Antibody substitutions against a DUF721 domain-containing protein from Terriglobus

Target sequence: MQTMRDLLRSVLGDSLSALPPVERLAAAWPVAAGSSIAVHSLVARLEGTVVTVHVADRAWLQQLRSMTPQLRGELSRIARVPLTDILFEYSHD

Starting antibody Fv, numbered sequentially along each chain: VH: DVQLKQSGSSLVQPSQSLSVTCTVSGFSLTKYTIHWVRQSPGKGLEWLGVIWLDGYTGYNAAFISRLSITKDNSKSQVFFKMNSLQARDTAIYYCARENHGDDDSEPMVYWGQGTSVTVSS VL: DIQVTQTPSSLSASLGGKVTITCKTSQDIDNELAWYQHKPGKGPRLLIHYASKLQPGIPSRFSGSGSGRDYSFSISNLEPEDIATYYCLQYYTLNTFGGGTKLEIK

Modelled complex:
Amino acid sequence: MQTMRDLLRSVLGDSLSALPPVERLAAAWPVAAGSSIAVHSLVARLEGTVVTVHVADRAWLQQLRSMTPQLRGELSRIARVPLTDILFEYSHD
Amino acid sequence: DVQLKQSGSSLVQPSQSLSVTCTVSGFSLTKYTIHWVRQSPGKGLEWLGVIWLDGYTGYNAAFISRLSITKDNSKSQVFFKMNSLQARDTAIYYCARENHGDDDSEPMVYWGQGTSVTVSS
Amino acid sequence: DIQVTQTPSSLSASLGGKVTITCKTSQDIDNELAWYQHKPGKGPRLLIHYASKLQPGIPSRFSGSGSGRDYSFSISNLEPEDIATYYCLQYYTLNTFGGGTKLEIK
């Protein structure tokens, strides 16, 4: 049985198909990462297949970097954008 | 006065489990991460795992199948459990807190006193 | 997991001399490399973080440098209290200690 999160991912992906890739990634980020992570971070840019996410709290950097395989897979699937990596960078805003 | 106090030394029989409690004071587990490290005669310092602010964990790949770290924020306690110990797991086990400042992150800075674990042959 | 190769595994040097230890990582770690001193009967002591930033209270004869995948640590004007085992640590994603360098002073 598909979970509510899986249903939201599917519907969101369909709704985003008209946006440029970086905007699809930005809209998908809160769903892929969850609310506790998304309140501290945002998609900043896409260069090729590498997305950069800015992180507002240094306490989260190591955790997010360790979660890259899972986050990259989910983000790529929801946004329907091929990704080879996520780079997490500290940024005040 | 940041302090990390660990439960005492253990003698463990082969294949049994190790449990170590790290009780912290002077800071909140909701604001700081706790790491576990061991020092063994054969391999020196080895990083074992971490529990982050929201309770998510990261483990050294060599230990992930037998290691579990949990915490109770209200009791200021972190719980380390490792299963299936063998002689090579004889070591001193440490909990440690990282630091983070405005300019950059610092790794493990404050250390517990260590828990000496001997696995009988 | 990021692999860390620390060399050499042991050193012997004279008082007042200088030693250099290196660490190489399997990927770029954005200078998130630390150096620790470990003496028997004591917990590890952080000397340097972020490749080159000296911790408060650590003498300036300790130094670190490097970037990308290649990092170095040096002790100048060696003193008897420097007898220890030294470790690098990458802390970019998870954590990995180097194999350690045992320093002896003649």

All structures and binding effects here were computed, not measured.

Heavy-chain D54Y + light-chain T93A was predicted to be helpful. In CDR-H2, Asp54 had touched target Trp60 and hydrogen-bonded to Gln63. Tyrosine gave up that bond but reached Ser36 as well as Trp60, a plausible home for an aromatic ring. In CDR-L3, Ala93 stayed against target Arg65 but lost threonine's bond to the Ser66 backbone. Light-chain Leu94 gained a backbone bond to Ser66, and light-chain Asp30 a salt bridge to Arg65. Either substitution could have driven the gain, and both entered the current lead.

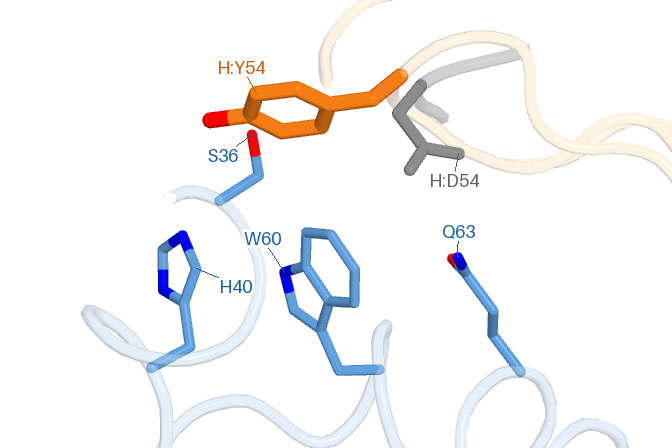
Heavy-chain D54Y near target Ser36, Trp60 and Gln63, with the old side chain gray, the new one orange and target residues blue. These views use one predicted model apiece and draw its polar contacts as dashes; a bond that most other predictions lack is treated as absent in the text.

Heavy-chain K31D + S105Y was predicted to be harmless, leaving the current lead in place. Position 31 in CDR-H1 had no lasting target contact with either charge. In CDR-H3, Ser105 had only grazed target Arg58, whereas tyrosine lay against Arg58, Ala59 and Gln62, and heavy-chain Asp103 gained a hydrogen bond to target Tyr90. Losses may have offset this: heavy-chain His100 left Arg58, and light-chain Tyr91 lost its backbone bond to Gln62.

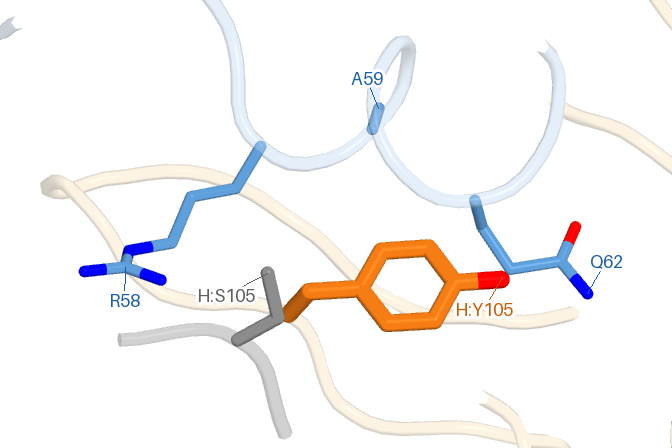
Heavy-chain S105Y beside target Arg58, Ala59 and Gln62.

For heavy-chain G101D + S105Y, the prediction was again no real change. Gly101 in CDR-H3 had brushed target Arg58, but aspartate found no stable partner. Tyr105 covered the same patch as before, and heavy-chain Asp103 bonded to target Tyr90 and His92, while His100 again left Arg58. Added contacts were not enough to displace the current lead.

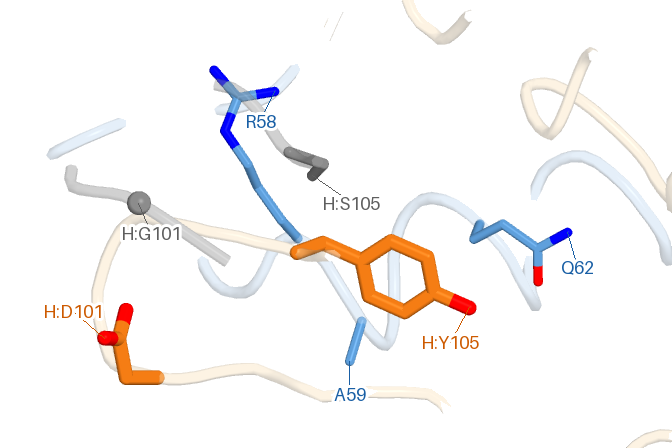
Heavy-chain G101D + S105Y with target Arg58, Ala59 and Gln62.

Heavy-chain G101D + light-chain E32D was also predicted to be harmless, and was not kept. Asp101 only skimmed target Arg58, which lost its contacts with heavy-chain His100 and Asp103. In CDR-L1, Asp32 preserved glutamate's salt bridge to target Arg65, suggesting that the shorter acid had enough reach.

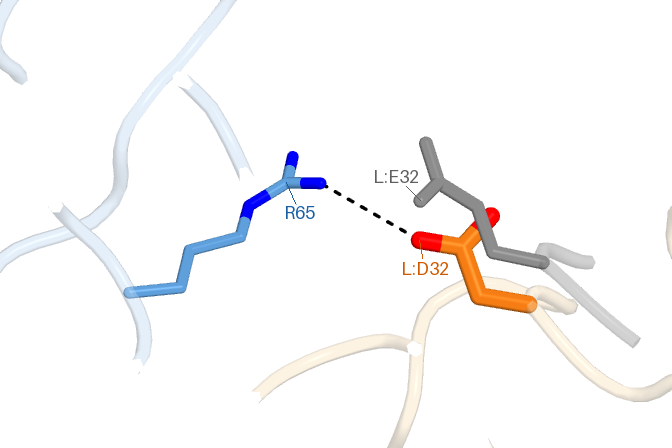
Light-chain E32D beside target Arg65.

Heavy-chain D103E + S105W was predicted to be harmful. The backbone hydrogen bond from position 103 to target Arg58 disappeared, as did the heavy-chain His100 contact there. Trp105 hardly met Arg58, much like serine, so a bigger ring did not reproduce tyrosine's packing in this pairing.

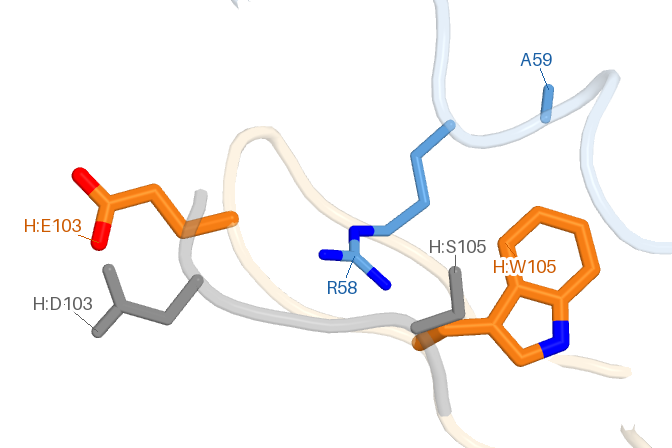
Heavy-chain D103E + S105W near target Arg58 and Ala59.

With heavy-chain D104E + light-chain A93M, the predicted effect was very harmful. Asp104 had been at the edge of target Arg58, and Ala93 directly against Arg65. Methionine may have crowded that spot, but the complex could not be modelled reliably, so the cause remained uncertain.

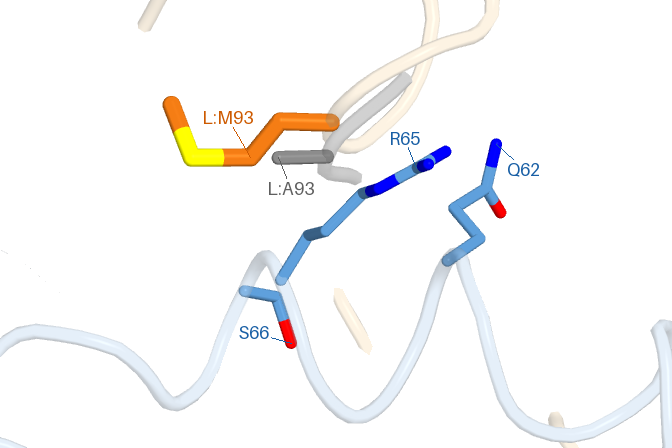
Light-chain A93M near target Gln62, Arg65 and Ser66.

Heavy-chain W52F + light-chain D30S was predicted to be strongly harmful. Trp52 in CDR-H2 had hydrogen-bonded to target Gln62 and rested on Gln63 and Ser66. Phenylalanine, lacking the indole NH, touched Gln62 and Gln63 without that bond. Uncharged Ser30 lost the Arg65 salt bridge, and light-chain Leu94 lost its bond to Ser66. Either substitution could have been costly.

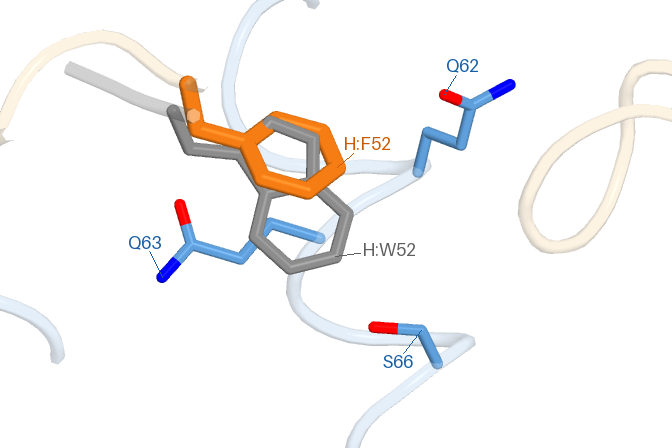
Heavy-chain W52F with target Gln62, Gln63 and Ser66.

Heavy-chain L53P + S105Y was predicted to be helpful and became the current lead. Leu53 in CDR-H2 had grazed target Ala59 and Trp60, while proline just brushed Gln63. Tyr105 again covered Arg58, Ala59 and Gln62, heavy-chain Asp103 bonded to Tyr90, and light-chain Glu32 added a salt bridge to Arg58. The gain came despite heavy-chain Trp52 and light-chain Asn95 losing their bonds to Gln62. Since S105Y had been neutral with other partners, proline may have contributed by shaping its loop, though it was never tested alone.

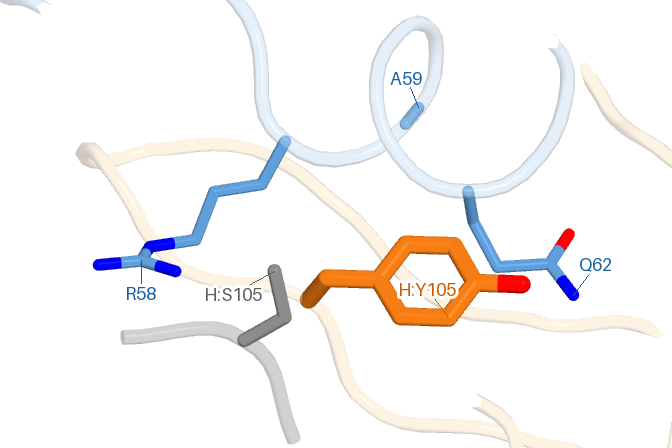
Heavy-chain S105Y against target Arg58, Ala59 and Gln62.

The prediction for heavy-chain P53E + Y56F was very harmful. Glu53 made a contact with target Trp60 that proline had lacked, and Phe56 in CDR-H2 sat on Met67 just as tyrosine had. The contacts did not explain the drop. Placing a charge against Trp60, or losing proline's rigidity, might have been responsible.

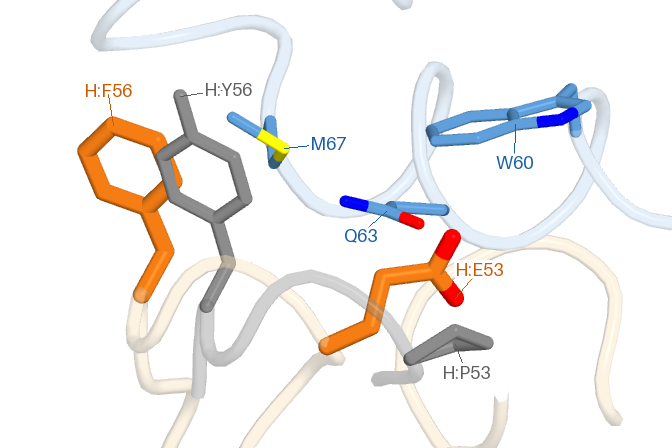
Heavy-chain P53E + Y56F near target Trp60, Gln63 and Met67.

Heavy-chain Y105T + light-chain D30G was predicted to be severely harmful. Threonine scarcely reached target Arg58, leaving tyrosine's patch uncovered, and glycine could not bridge to Arg65. The heavy-chain Asp103 bond to Tyr90 and the light-chain Glu32 bridge to Arg58 also vanished. New hydrogen bonds from heavy-chain Trp52 to target Gln62 and Tyr54 to His40 evidently did not compensate.

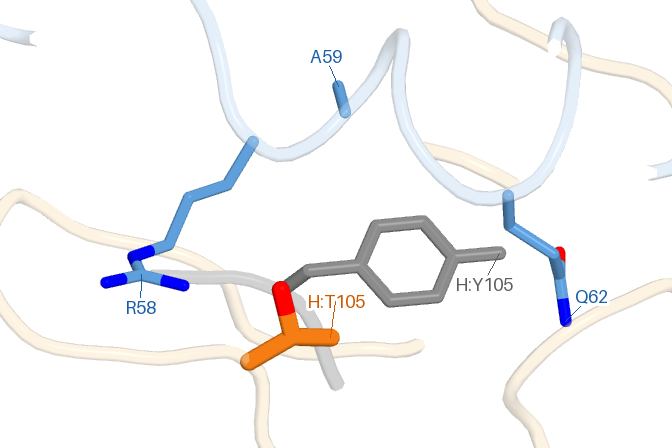
Heavy-chain Y105T with target Arg58, Ala59 and Gln62.

Heavy-chain Y56N + light-chain A93I was likewise predicted to be very harmful, and yielded no trustworthy binding geometry. Asparagine removed the ring that had lain on target Met67, while isoleucine added branched bulk where alanine had met Arg65. The result echoed the A93M variant, though neither isolated position 93.

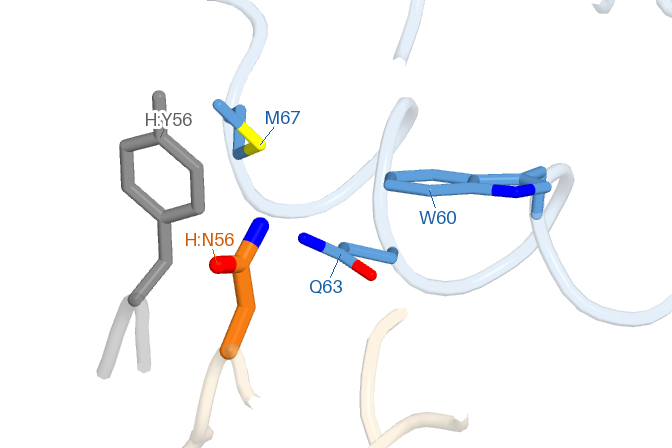
Heavy-chain Y56N near target Trp60, Gln63 and Met67.

Heavy-chain D104N + Y105L was predicted to be harmful. Asn104 remained marginal to target Arg58, but without aspartate's charge. Leucine held on to Ala59 and Gln62 yet missed Arg58, and heavy-chain Asp103 lost its bond to Tyr90. An aliphatic side chain seemed to do only part of tyrosine's job.

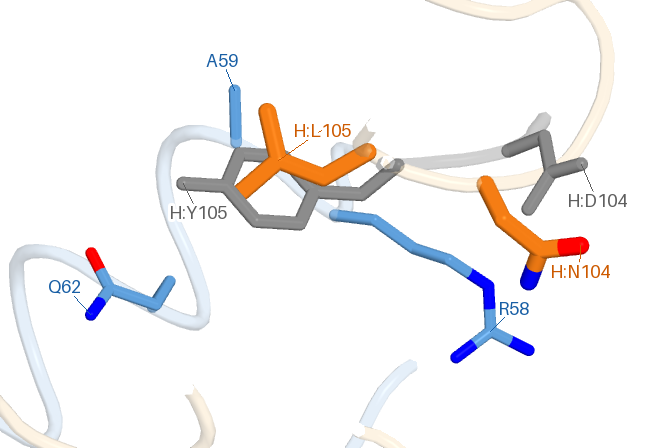
Heavy-chain D104N + Y105L beside target Arg58, Ala59 and Gln62.

For heavy-chain Y54S + light-chain Y92Q, the predicted outcome was strongly harmful. Tyr54 had covered target Ser36 and Trp60, and Tyr92 in CDR-L3 had lain against Arg65. Removing both rings probably sacrificed packing, but the model was too uncertain to show new contacts.

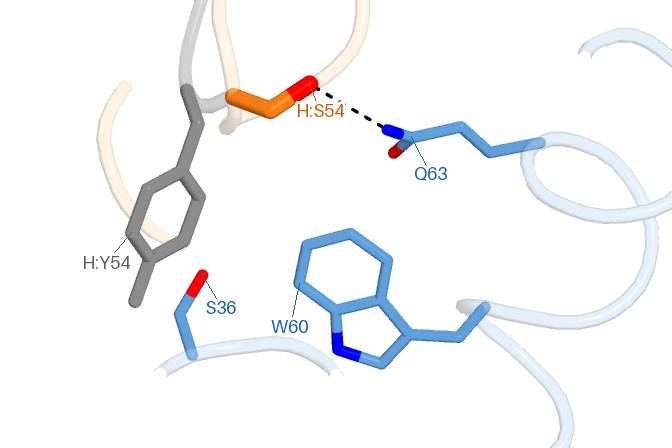
Heavy-chain Y54S near target Ser36, Trp60 and Gln63.

Heavy-chain D104L + light-chain Y92R was predicted to be very harmful, again without a dependable model of the complex. Leucine removed an acid near target Arg58, and arginine put a positive charge where tyrosine had met Arg65. Both plausibly suited this basic surface poorly.

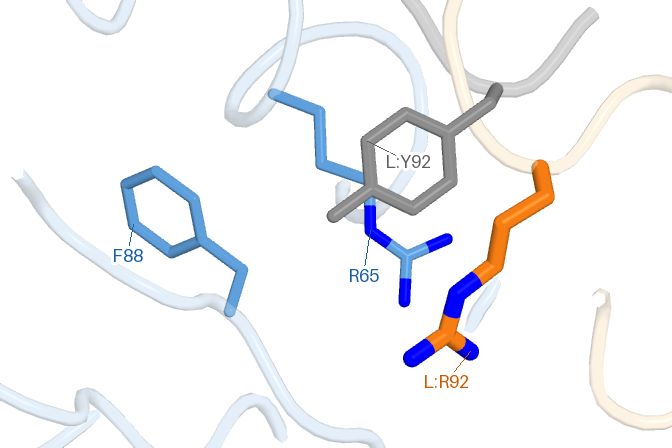
Light-chain Y92R with target Arg65 and Phe88.

Heavy-chain Y56R + H100Q was predicted to be severely harmful. Tyr56 had rested on target Met67, and His100 in CDR-H3 on Ala59. Flexible, polar replacements may have fitted these nonpolar partners badly, although no reliable placement emerged to confirm it.

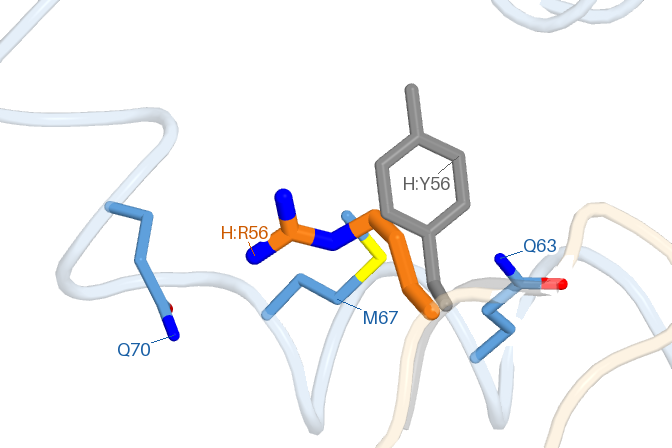
Heavy-chain Y56R, overlaid on the earlier design's pose, near target Gln63, Met67 and Gln70.

With heavy-chain Y54H + light-chain L94R, the prediction was strongly harmful. The smaller histidine kept target Trp60 but lost Ser36. Arg94 retained leucine's backbone bonds to Gln62 and Ser66 and added a bond to the Ser66 backbone. Light-chain Asn95 regained Gln62, while heavy-chain Tyr105 lost it. Reduced packing, or extra positive charge near target Arg65, may have outweighed the new hydrogen bonds.

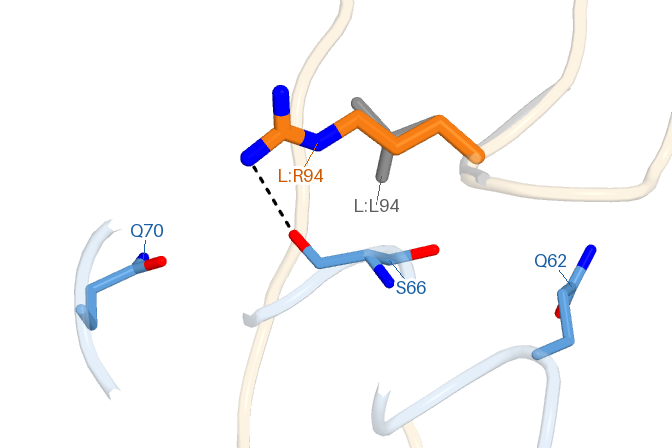
Light-chain L94R beside target Gln62, Ser66 and Gln70.

Heavy-chain Y56F + light-chain E32D was predicted to be helpful, and both substitutions were kept. Phe56 stayed on target Met67, a nonpolar partner with little need for a hydroxyl. Asp32 kept the Arg65 salt bridge but gave up the one to Arg58, so the contacts offered no clear reason for the gain. The result did suggest that P53E had been the main liability in the earlier Y56F variant.

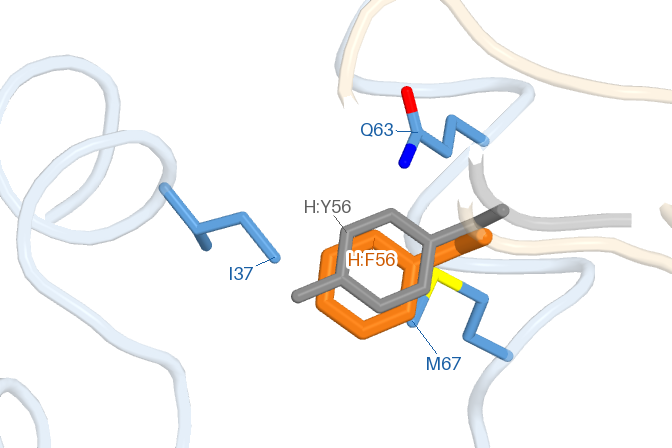
Heavy-chain Y56F with target Ile37, Gln63 and Met67.

That variant was the best overall, with a confidently modelled interface and a large predicted improvement over the start. It carried heavy-chain L53P + D54Y + Y56F + S105Y and light-chain E32D + T93A.

Final sequence: VH: DVQLKQSGSSLVQPSQSLSVTCTVSGFSLTKYTIHWVRQSPGKGLEWLGVIWPYGFTGYNAAFISRLSITKDNSKSQVFFKMNSLQARDTAIYYCARENHGDDDYEPMVYWGQGTSVTVSS VL: DIQVTQTPSSLSASLGGKVTITCKTSQDIDNDLAWYQHKPGKGPRLLIHYASKLQPGIPSRFSGSGSGRDYSFSISNLEPEDIATYYCLQYYALNTFGGGTKLEIK

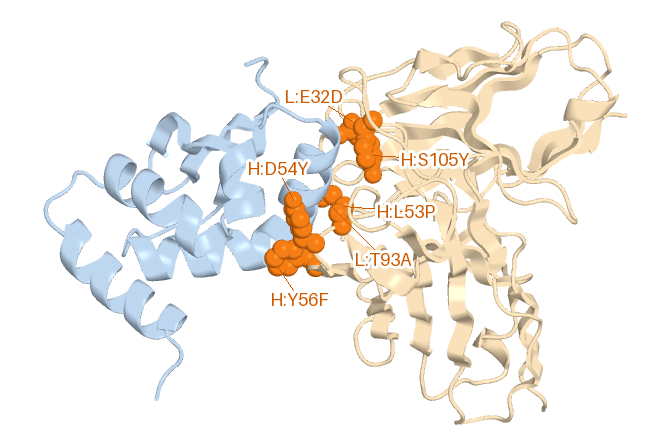
The whole final complex, with the target pale blue, the antibody pale orange and side chains that differ from the start as orange spheres.

The predictions favored aromatic coverage of the target's helical surface: heavy-chain Tyr54 on Ser36 and Trp60, Trp52 on Gln63, Ser66 and Met67, Phe56 on Met67, and Tyr105 across Arg58, Ala59 and Gln62, with Pro53 in CDR-H2. Heavy-chain His100 covered Ala59, and Asp103 linked Arg58 and Tyr90. Target Arg65 was best served by acids at light-chain 30 and 32, Tyr92 and a small residue at 93, while the light-chain backbone at 91 and 94 bonded to Gln62, and at 94 also to Ser66.

Because every substitution came paired, individual preferences remained inferences. On that basis, the predictions favored avoiding smaller or charged replacements for the contacting rings, loss of light-chain Asp30, bulk at light-chain 93, glutamate at heavy-chain 53, and new positive charge in CDR-L3 near target Arg65.